Designing a nanobody against a SpaA-like prealbumin fold protein

The target was a SpaA-like prealbumin fold domain-containing protein from Bacteroidota, possibly a single domain of it.

Target sequence: MRKAGFIFLIGLSLASFRTVQLFNTSLTITVRDEVGNTVAGASVKLFETEENYTKETNSIAEGTTDAKGVAKFKKLKPAAYFVLVKKDDKDNAGGGEKIGKLEEGKFNKVTIVIQ

Starting nanobody: QVQLQESGGGLVQAGGSLRLSCAASERLRFYPFKGWFRQGPGKEREFAAAIVWWEGYTYYADSVKGRFTISRDNDKNTVYLQMNSLKPDDTAVYYCAAARSFNDNLWKHAEFYAYWGQGTQVTVSS

The two are predicted to dock like this:
């Protein structure tokens, strides 16, 4: 009974380790206005294609910036993304829409300026 | 009008040091990303160093890491590149550049920088 349980626990530990490695790709977005103030309550949406970004359809993740102007996204594919940021009448159109390929298993950091 | 102006280039012997300066116009004061690129004789323009203005994060090409230090002075609206332990291979025209928005994995790609200085020559003799 106890010996069989020990063997199963070892097997599960290996699977858990691999799963953690695969899901450690994250993205932190800081939103600022054009004079450098952080922007809380901004809508942040991620898209896999420019077409989806332009049509505002099929976002793969959405968030709202916190009191420090930060939105965090976890468990992302290590791929390129397009980002839409909006707050009141300001957005990131015309600059900073594309985020290059994320580095797998790392904390990726991006600053987006809205105006 | 000139929006980024480099200075501090010159001739220096191998093992020596230089400090480059890049004065930014007020329009570019709060651009979130400023950096240095360089172009050696017969070579393509390559990334050297960059700094995220508000967060203070710094990025370096492997070829300069540990020898070059990028910094900023908010009051003077100026970015610096301290270059130590210079080698002949560091000979290049050094360009200052600025980007309106940026992410952590595009800092080495010149096409994402919207503004460029005219460049300052650094020559390292043996």
């Amino acid at each position: 009974m106890r010996k069989a349980g020990f063997i199963f626990l070892i097997g599960l530990s290996l699977a858990s380790f691999r799963t953690v490695q695969l899901f450690n790709t994250s993205l932190t977005i800081t939103v600022r206005d054009e004079v450098g103030n952080t922007v809380a309550g901004a809508s942040v949406k991620l898209f896999e294609t420019e077409e989806n970004y332009t049509k505002e359809t099929n976002s793969i993740a959405e968030g709202t910036t916190d009191a420090k102007g930060v939105a965090k996204f976890k468990k992302l594919k290590p791929a390129a993304y397009f980002v839409l940021v909006k707050k009141d009448d300001k957005d990131n159109a015309g600059g900073g829409e594309k985020i290059g390929k994320l580095e797998e298993g790392k904390f990726n950091k991006v600053t987006i300026v809205i105006q | 009008q000139v929006q980024l102006q480099e200075s501090g280039g010159g001739l220096v012997q191998a093992g020596g040091s230089l400090r480059l300066s890049c004065a930014a116009s007020e329009r570019l004061r709060f651009y979130p990303f400023k950096g240095w690129f360089r172009q050696g004789p017969g070579k393509e323009r390559e990334f050297a160093a960059a700094i995220v203005w508000w967060e203070g994060y710094t990025y370096y090409a492997d070829s300069v890491k540990g020898r070059f230090t990028i910094s900023r002075d908010n009051d003077k609206n100026t970015v610096y590149l301290q270059m130590n332990s210079l080698k002949p291979d560091d000979t290049a025209v050094y360009y200052c550049a600025a980007a309106r928005s940026f992410n952590d994995n595009l800092w080495k790609h010149a096409e994402f920088y919207a503004y460029w200085g005219q460049g300052t020559q650094v020559t390292v003799s043996s």

The target site comprised the strand N108–V113, neighbouring loops including D91–K101, and the segment R32–G36. Numbering is sequential along each chain, with no antibody scheme, and all substitutions were in the binder. Every structure and outcome here was predicted by computation and has not been tested experimentally.

1. Adding F30G+E55T+Y57I+H109K to the starting nanobody was predicted to make binding much tighter. The starting design could not be placed reliably on the target, whereas this mutant could, and it became the working design. In CDR1, G30 only grazed target E34, V113 and Q115, and the other new residues made no steady contact. Removing bulk may have let the loops settle, but the contacts did not explain the gain.

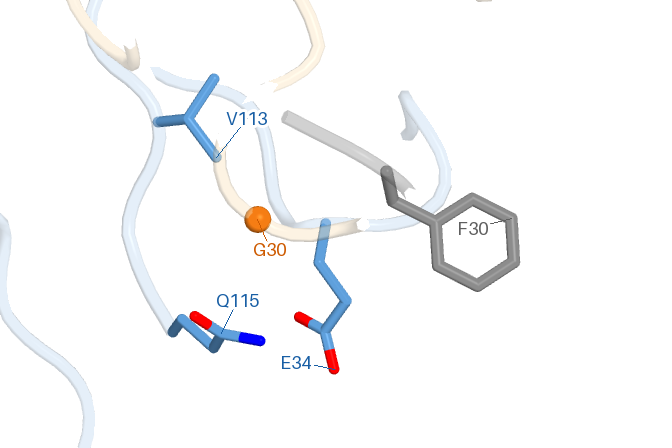
F30G near target E34, V113 and Q115, with the old binder laid onto the new pose (old side chain gray, new orange, target blue). Only one of the repeated predictions is pictured each time, with dashes for its possible hydrogen bonds; only those that persist from model to model count as bonds in the text.

2. Relative to the working design, Y31L+F33I+S101T+L106R greatly reduced predicted binding. No reliable pose remained. Binder Y31 had hydrogen-bonded to the backbone of target G94, while binder F33 had rested on target T111 and V113. Leucine lacks the tyrosine hydroxyl and isoleucine the flat ring, so either CDR1 change could have contributed.

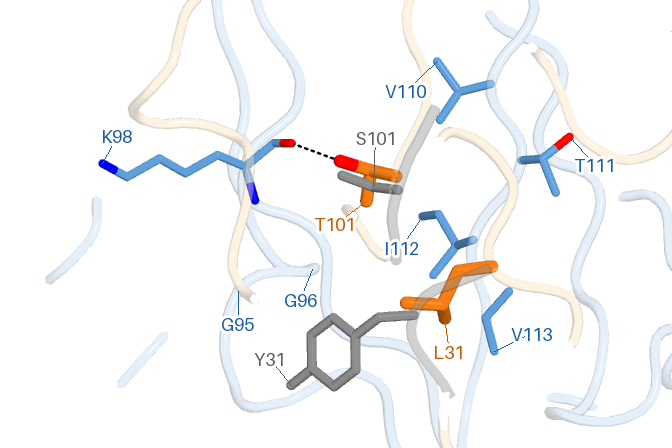
S101T and Y31L with target G95, G96, K98 and V110–V113.

3. W54F+S101T produced tighter predicted binding, and both substitutions were carried forward. In CDR2, F54 kept the tryptophan's packing against target R32, V35, G36 and V113, and lay against target E34 instead of hydrogen-bonding to its backbone. In CDR3, T101 shifted a hydrogen bond from the backbone of target K98 to that of G96 and added contact with target I99. The smaller ring or the added methyl group may have fitted better, but neither was tested alone.

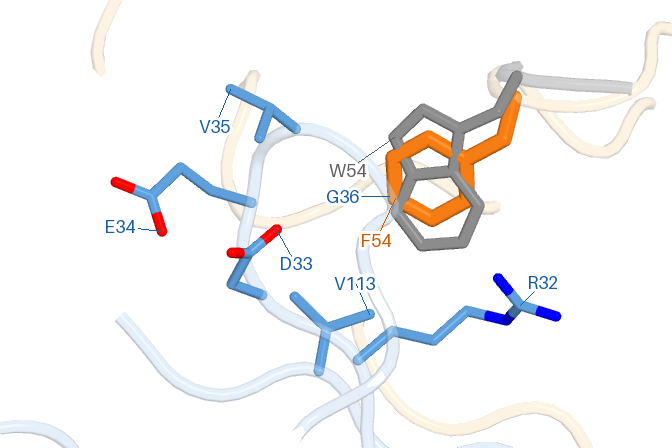
W54F with target R32–G36 and V113.

4. The binding prediction for Y31F+F112Y was a large loss. Although the mutant merely removed one hydroxyl and added another, its placement became uncertain. Binder F31 lacked the group likely to bond to target G94, while binder Y112 added polarity where phenylalanine had lain against target K98–G100.

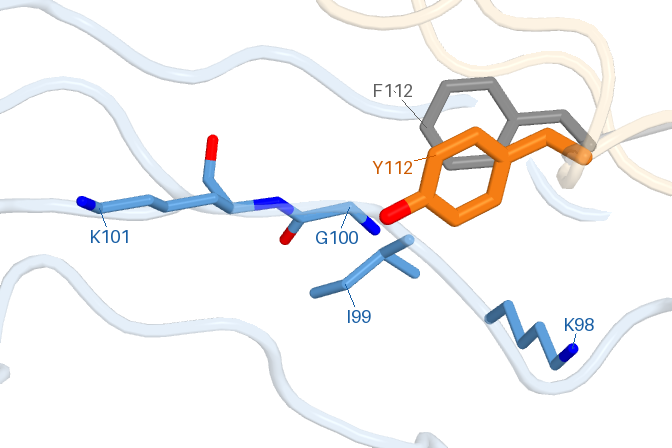
F112Y laid onto the earlier pose, with target K98–K101.

5. With R27K+Y31F+T101V+F102S, predicted binding worsened sharply. No dependable complex emerged. Valine resembles binder T101 in shape but lacks a hydroxyl to offer the backbone of target G96, and the binder's Y31 hydroxyl was again missing. Serine may also have loosened the backbone pairing between binder position 102 and target T111.

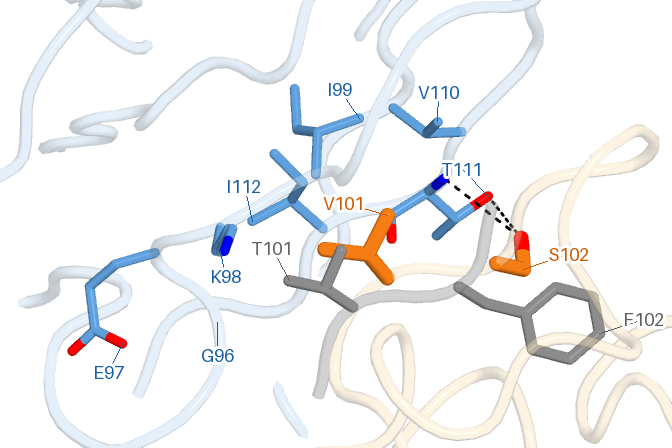
T101V and F102S with target G96–I99 and V110–I112.

6. Introducing P32N+F33L+F54P+F112H was expected to make binding far weaker. The mutant had no clear pose. Binder P32, F33 and F54 had converged on target V113, so a polar side chain and the loss of aromatic rings plausibly broke up a hydrophobic cluster. Proline could also have distorted CDR2.

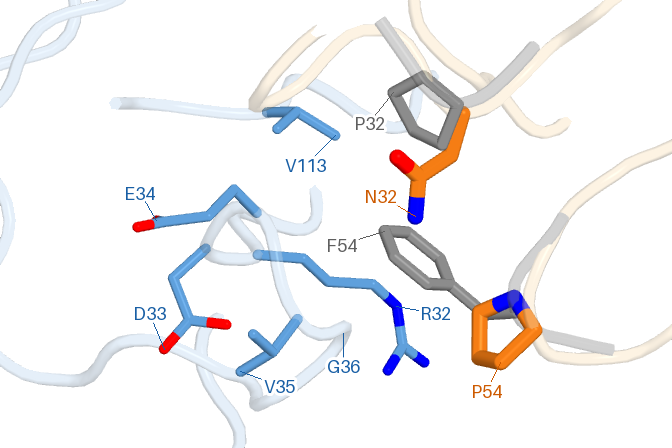
F54P and P32N laid onto the earlier pose, with target R32–G36 and V113.

7. The R27S+R100D+L106F+F112L mutant greatly reduced modelled binding. It could not be positioned with confidence. Binder R100 had lain against target N92 and G96 and hydrogen-bonded to target Q115 and the backbones of A93 and V113. Short, negatively charged aspartate probably could not replace arginine's reach or its hydrogen-bond donors.

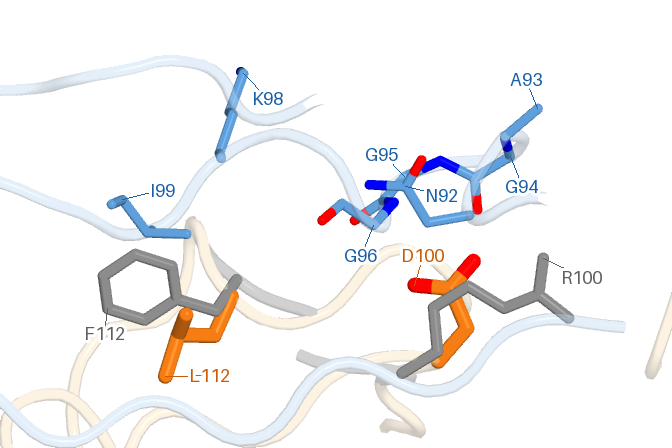
R100D and F112L laid onto the earlier pose, with target N92–G96, K98 and I99.

8. Y31F+R100Y produced much weaker predicted binding. The pose was again unresolved. Both original side chains had hydrogen-bonded to the target loop backbone, at G94 and A93 respectively. This glycine-rich loop offers mainly peptide groups, and a rigid tyrosine ring may have followed it less well than flexible arginine.

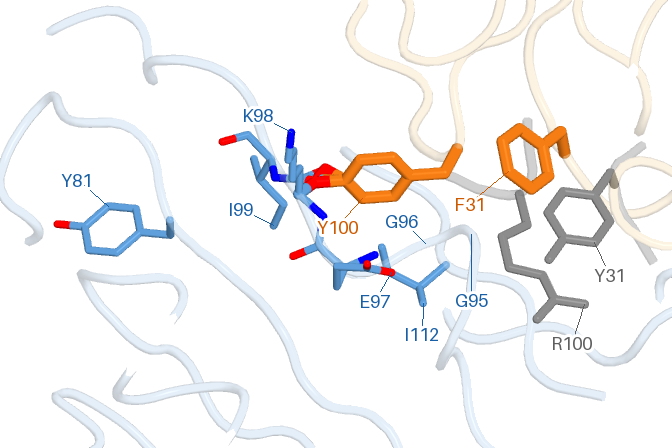
R100Y and Y31F with target Y81, G95–I99 and I112.

9. The computed result for F54I+T101I+F102Y+F112G was a large loss of binding. No convincing placement survived. Binder I101 had no hydroxyl for target G96, and the binder lost the rings at positions 54 and 112 that had covered the target around V35 and I99. Any of these losses could have mattered.

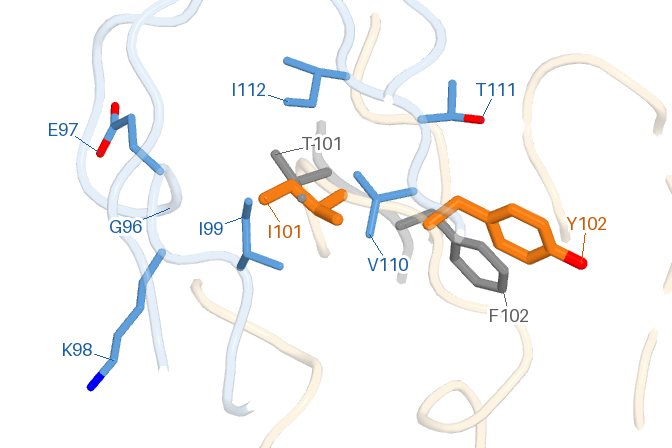
T101I and F102Y with target G96–I99 and V110–I112.

10. With F33H+R100L+N105H+F112L, predicted binding fell steeply. The complex became ill-defined. Binder N105 had hydrogen-bonded to target N108 and the backbone of F107, a geometry histidine might not reproduce. Leucine at binder position 100 kept some nonpolar bulk but offered no side-chain hydrogen bonds.

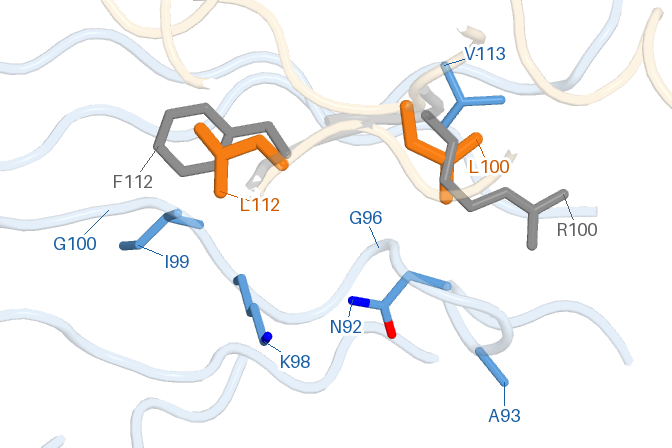
R100L and F112L laid onto the earlier pose, with target N92, A93, G96, K98–G100 and V113.

11. Adding Y31L+T55D+K109R+F112S was predicted to weaken binding greatly. No trustworthy pose was found. Binder T55 and K109 had made no lasting target contact, so the likelier causes were the lost aromatic side chains, which had met target G94 and K98–G100.

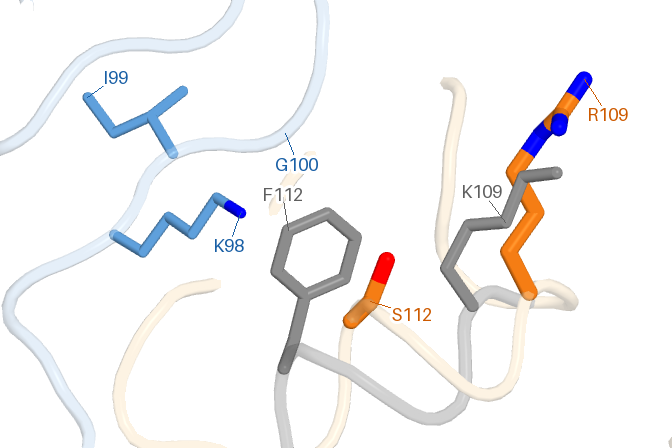
F112S and K109R with target K98–G100.

12. Compared with the working design, F102L+N103L strongly reduced predicted binding. A pose remained, but binder position 102 lost its backbone pairing with target T111. Binder L103 touched target I99, G100, L102 and V110, yet gave up asparagine's hydrogen bond to the I99 backbone. Elsewhere in the binder, Y31 and F33 lost packing while R100 gained hydrogen bonds. The new contacts apparently could not compensate for a disturbed fit along the strand.

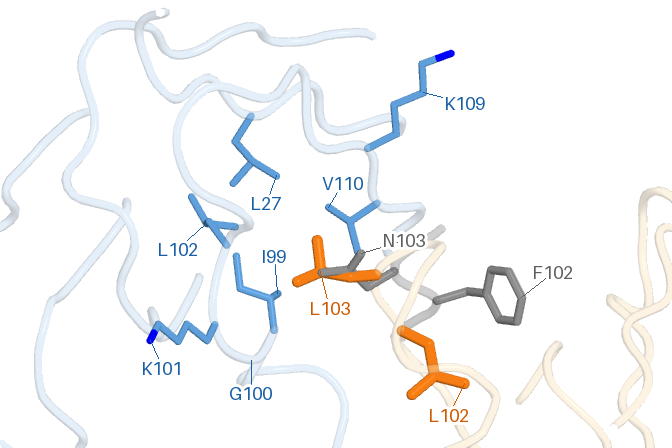
N103L and F102L with target L27, I99–L102, K109 and V110.

13. R27L+R29S+G30N+E111Q produced far weaker modelled binding. The mutant lacked a reliable pose, which the contacts did not explain: the original CDR1 residues had only brushed the target, and binder E111 had made no steady contact. Losing glycine's flexibility, or positive charge near target E34, may have mattered.

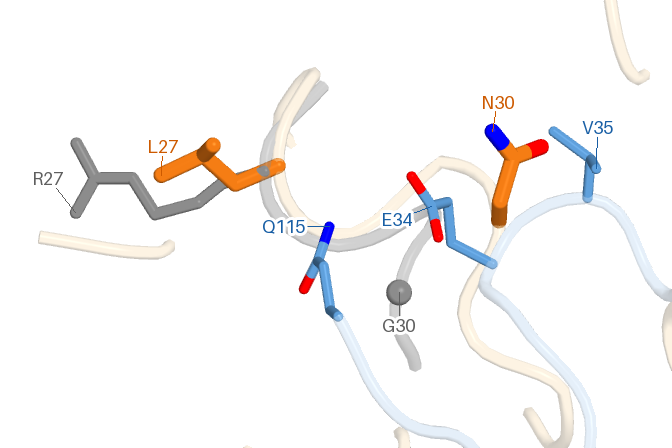
G30N and R27L laid onto the earlier pose, with target E34, V35 and Q115.

14. The binding prediction for R27K+F102L+N105D+E111D was a large loss. Binder L102 kept the backbone pairing with target T111 this time, and binder K27 and D111 gained hydrogen bonds through their backbones. However, binder D105 lost asparagine's bonds to target F107 and N108 and brought negative charge close to target E103. Repulsion was a plausible cause, although binder T101 also lost contact with target I99.

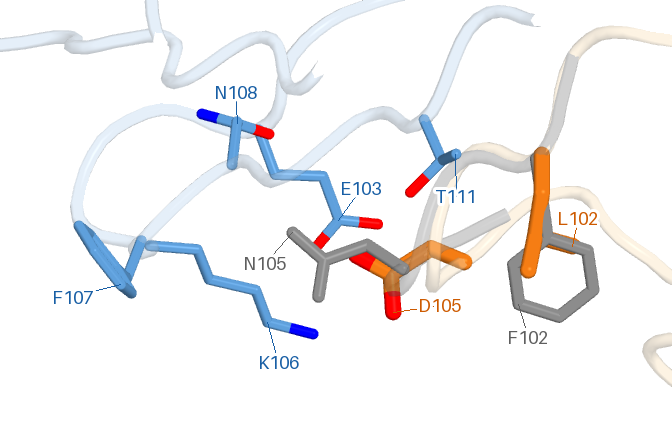
N105D and F102L with target E103, K106–N108 and T111.

15. With Y31L+W53M+F112A+A114K, predicted binding worsened greatly. No credible pose remained. The binder again lost the rings that had met target G94 and K98–G100, and lysine may have crowded target G94 and G95, which binder A114 had only skimmed.

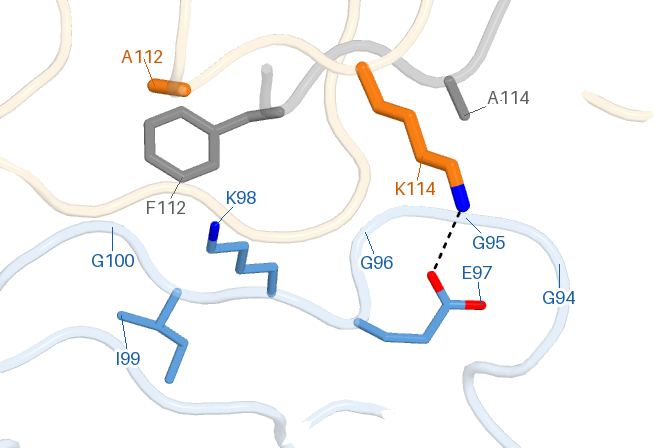
A114K and F112A with target G94–G100.

The best design overall was mutant 3, carrying F30G+W54F+E55T+Y57I+S101T+H109K. It had a confidently modelled interface and was predicted to bind far better than the starting nanobody.

Final sequence: QVQLQESGGGLVQAGGSLRLSCAASERLRGYPFKGWFRQGPGKEREFAAAIVWFTGITYYADSVKGRFTISRDNDKNTVYLQMNSLKPDDTAVYYCAAARTFNDNLWKKAEFYAYWGQGTQVTVSS

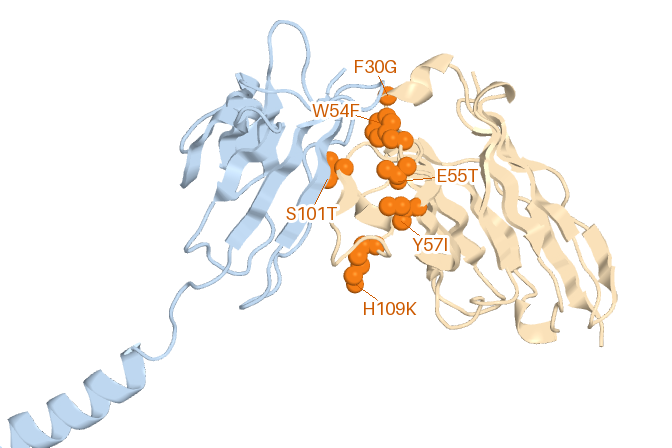
The final complex, with the target pale blue, the binder pale orange and side chains differing from the start as orange spheres.

The predictions favoured a binder whose CDR3 ran along the target strand, with the backbones of binder R100, F102 and D104 paired to target V113, T111 and K109. They also favoured polar side chains able to hydrogen-bond to the target's loop backbone: a long arginine at binder position 100, threonine at 101, asparagines at 103 and 105, and tyrosine at 31. Nonpolar packing completed the interface, with binder P32, F33 and F54 around target V113, and binder L106 and F112 near target G100.

The predictions disfavoured mutants that removed those hydrogen-bond donors, replaced binder F33 or F112, or placed an acid beside target E103. Glycine at binder position 30 also appeared worth keeping. Because every mutant combined substitutions, these preferences remained inferences about individual positions.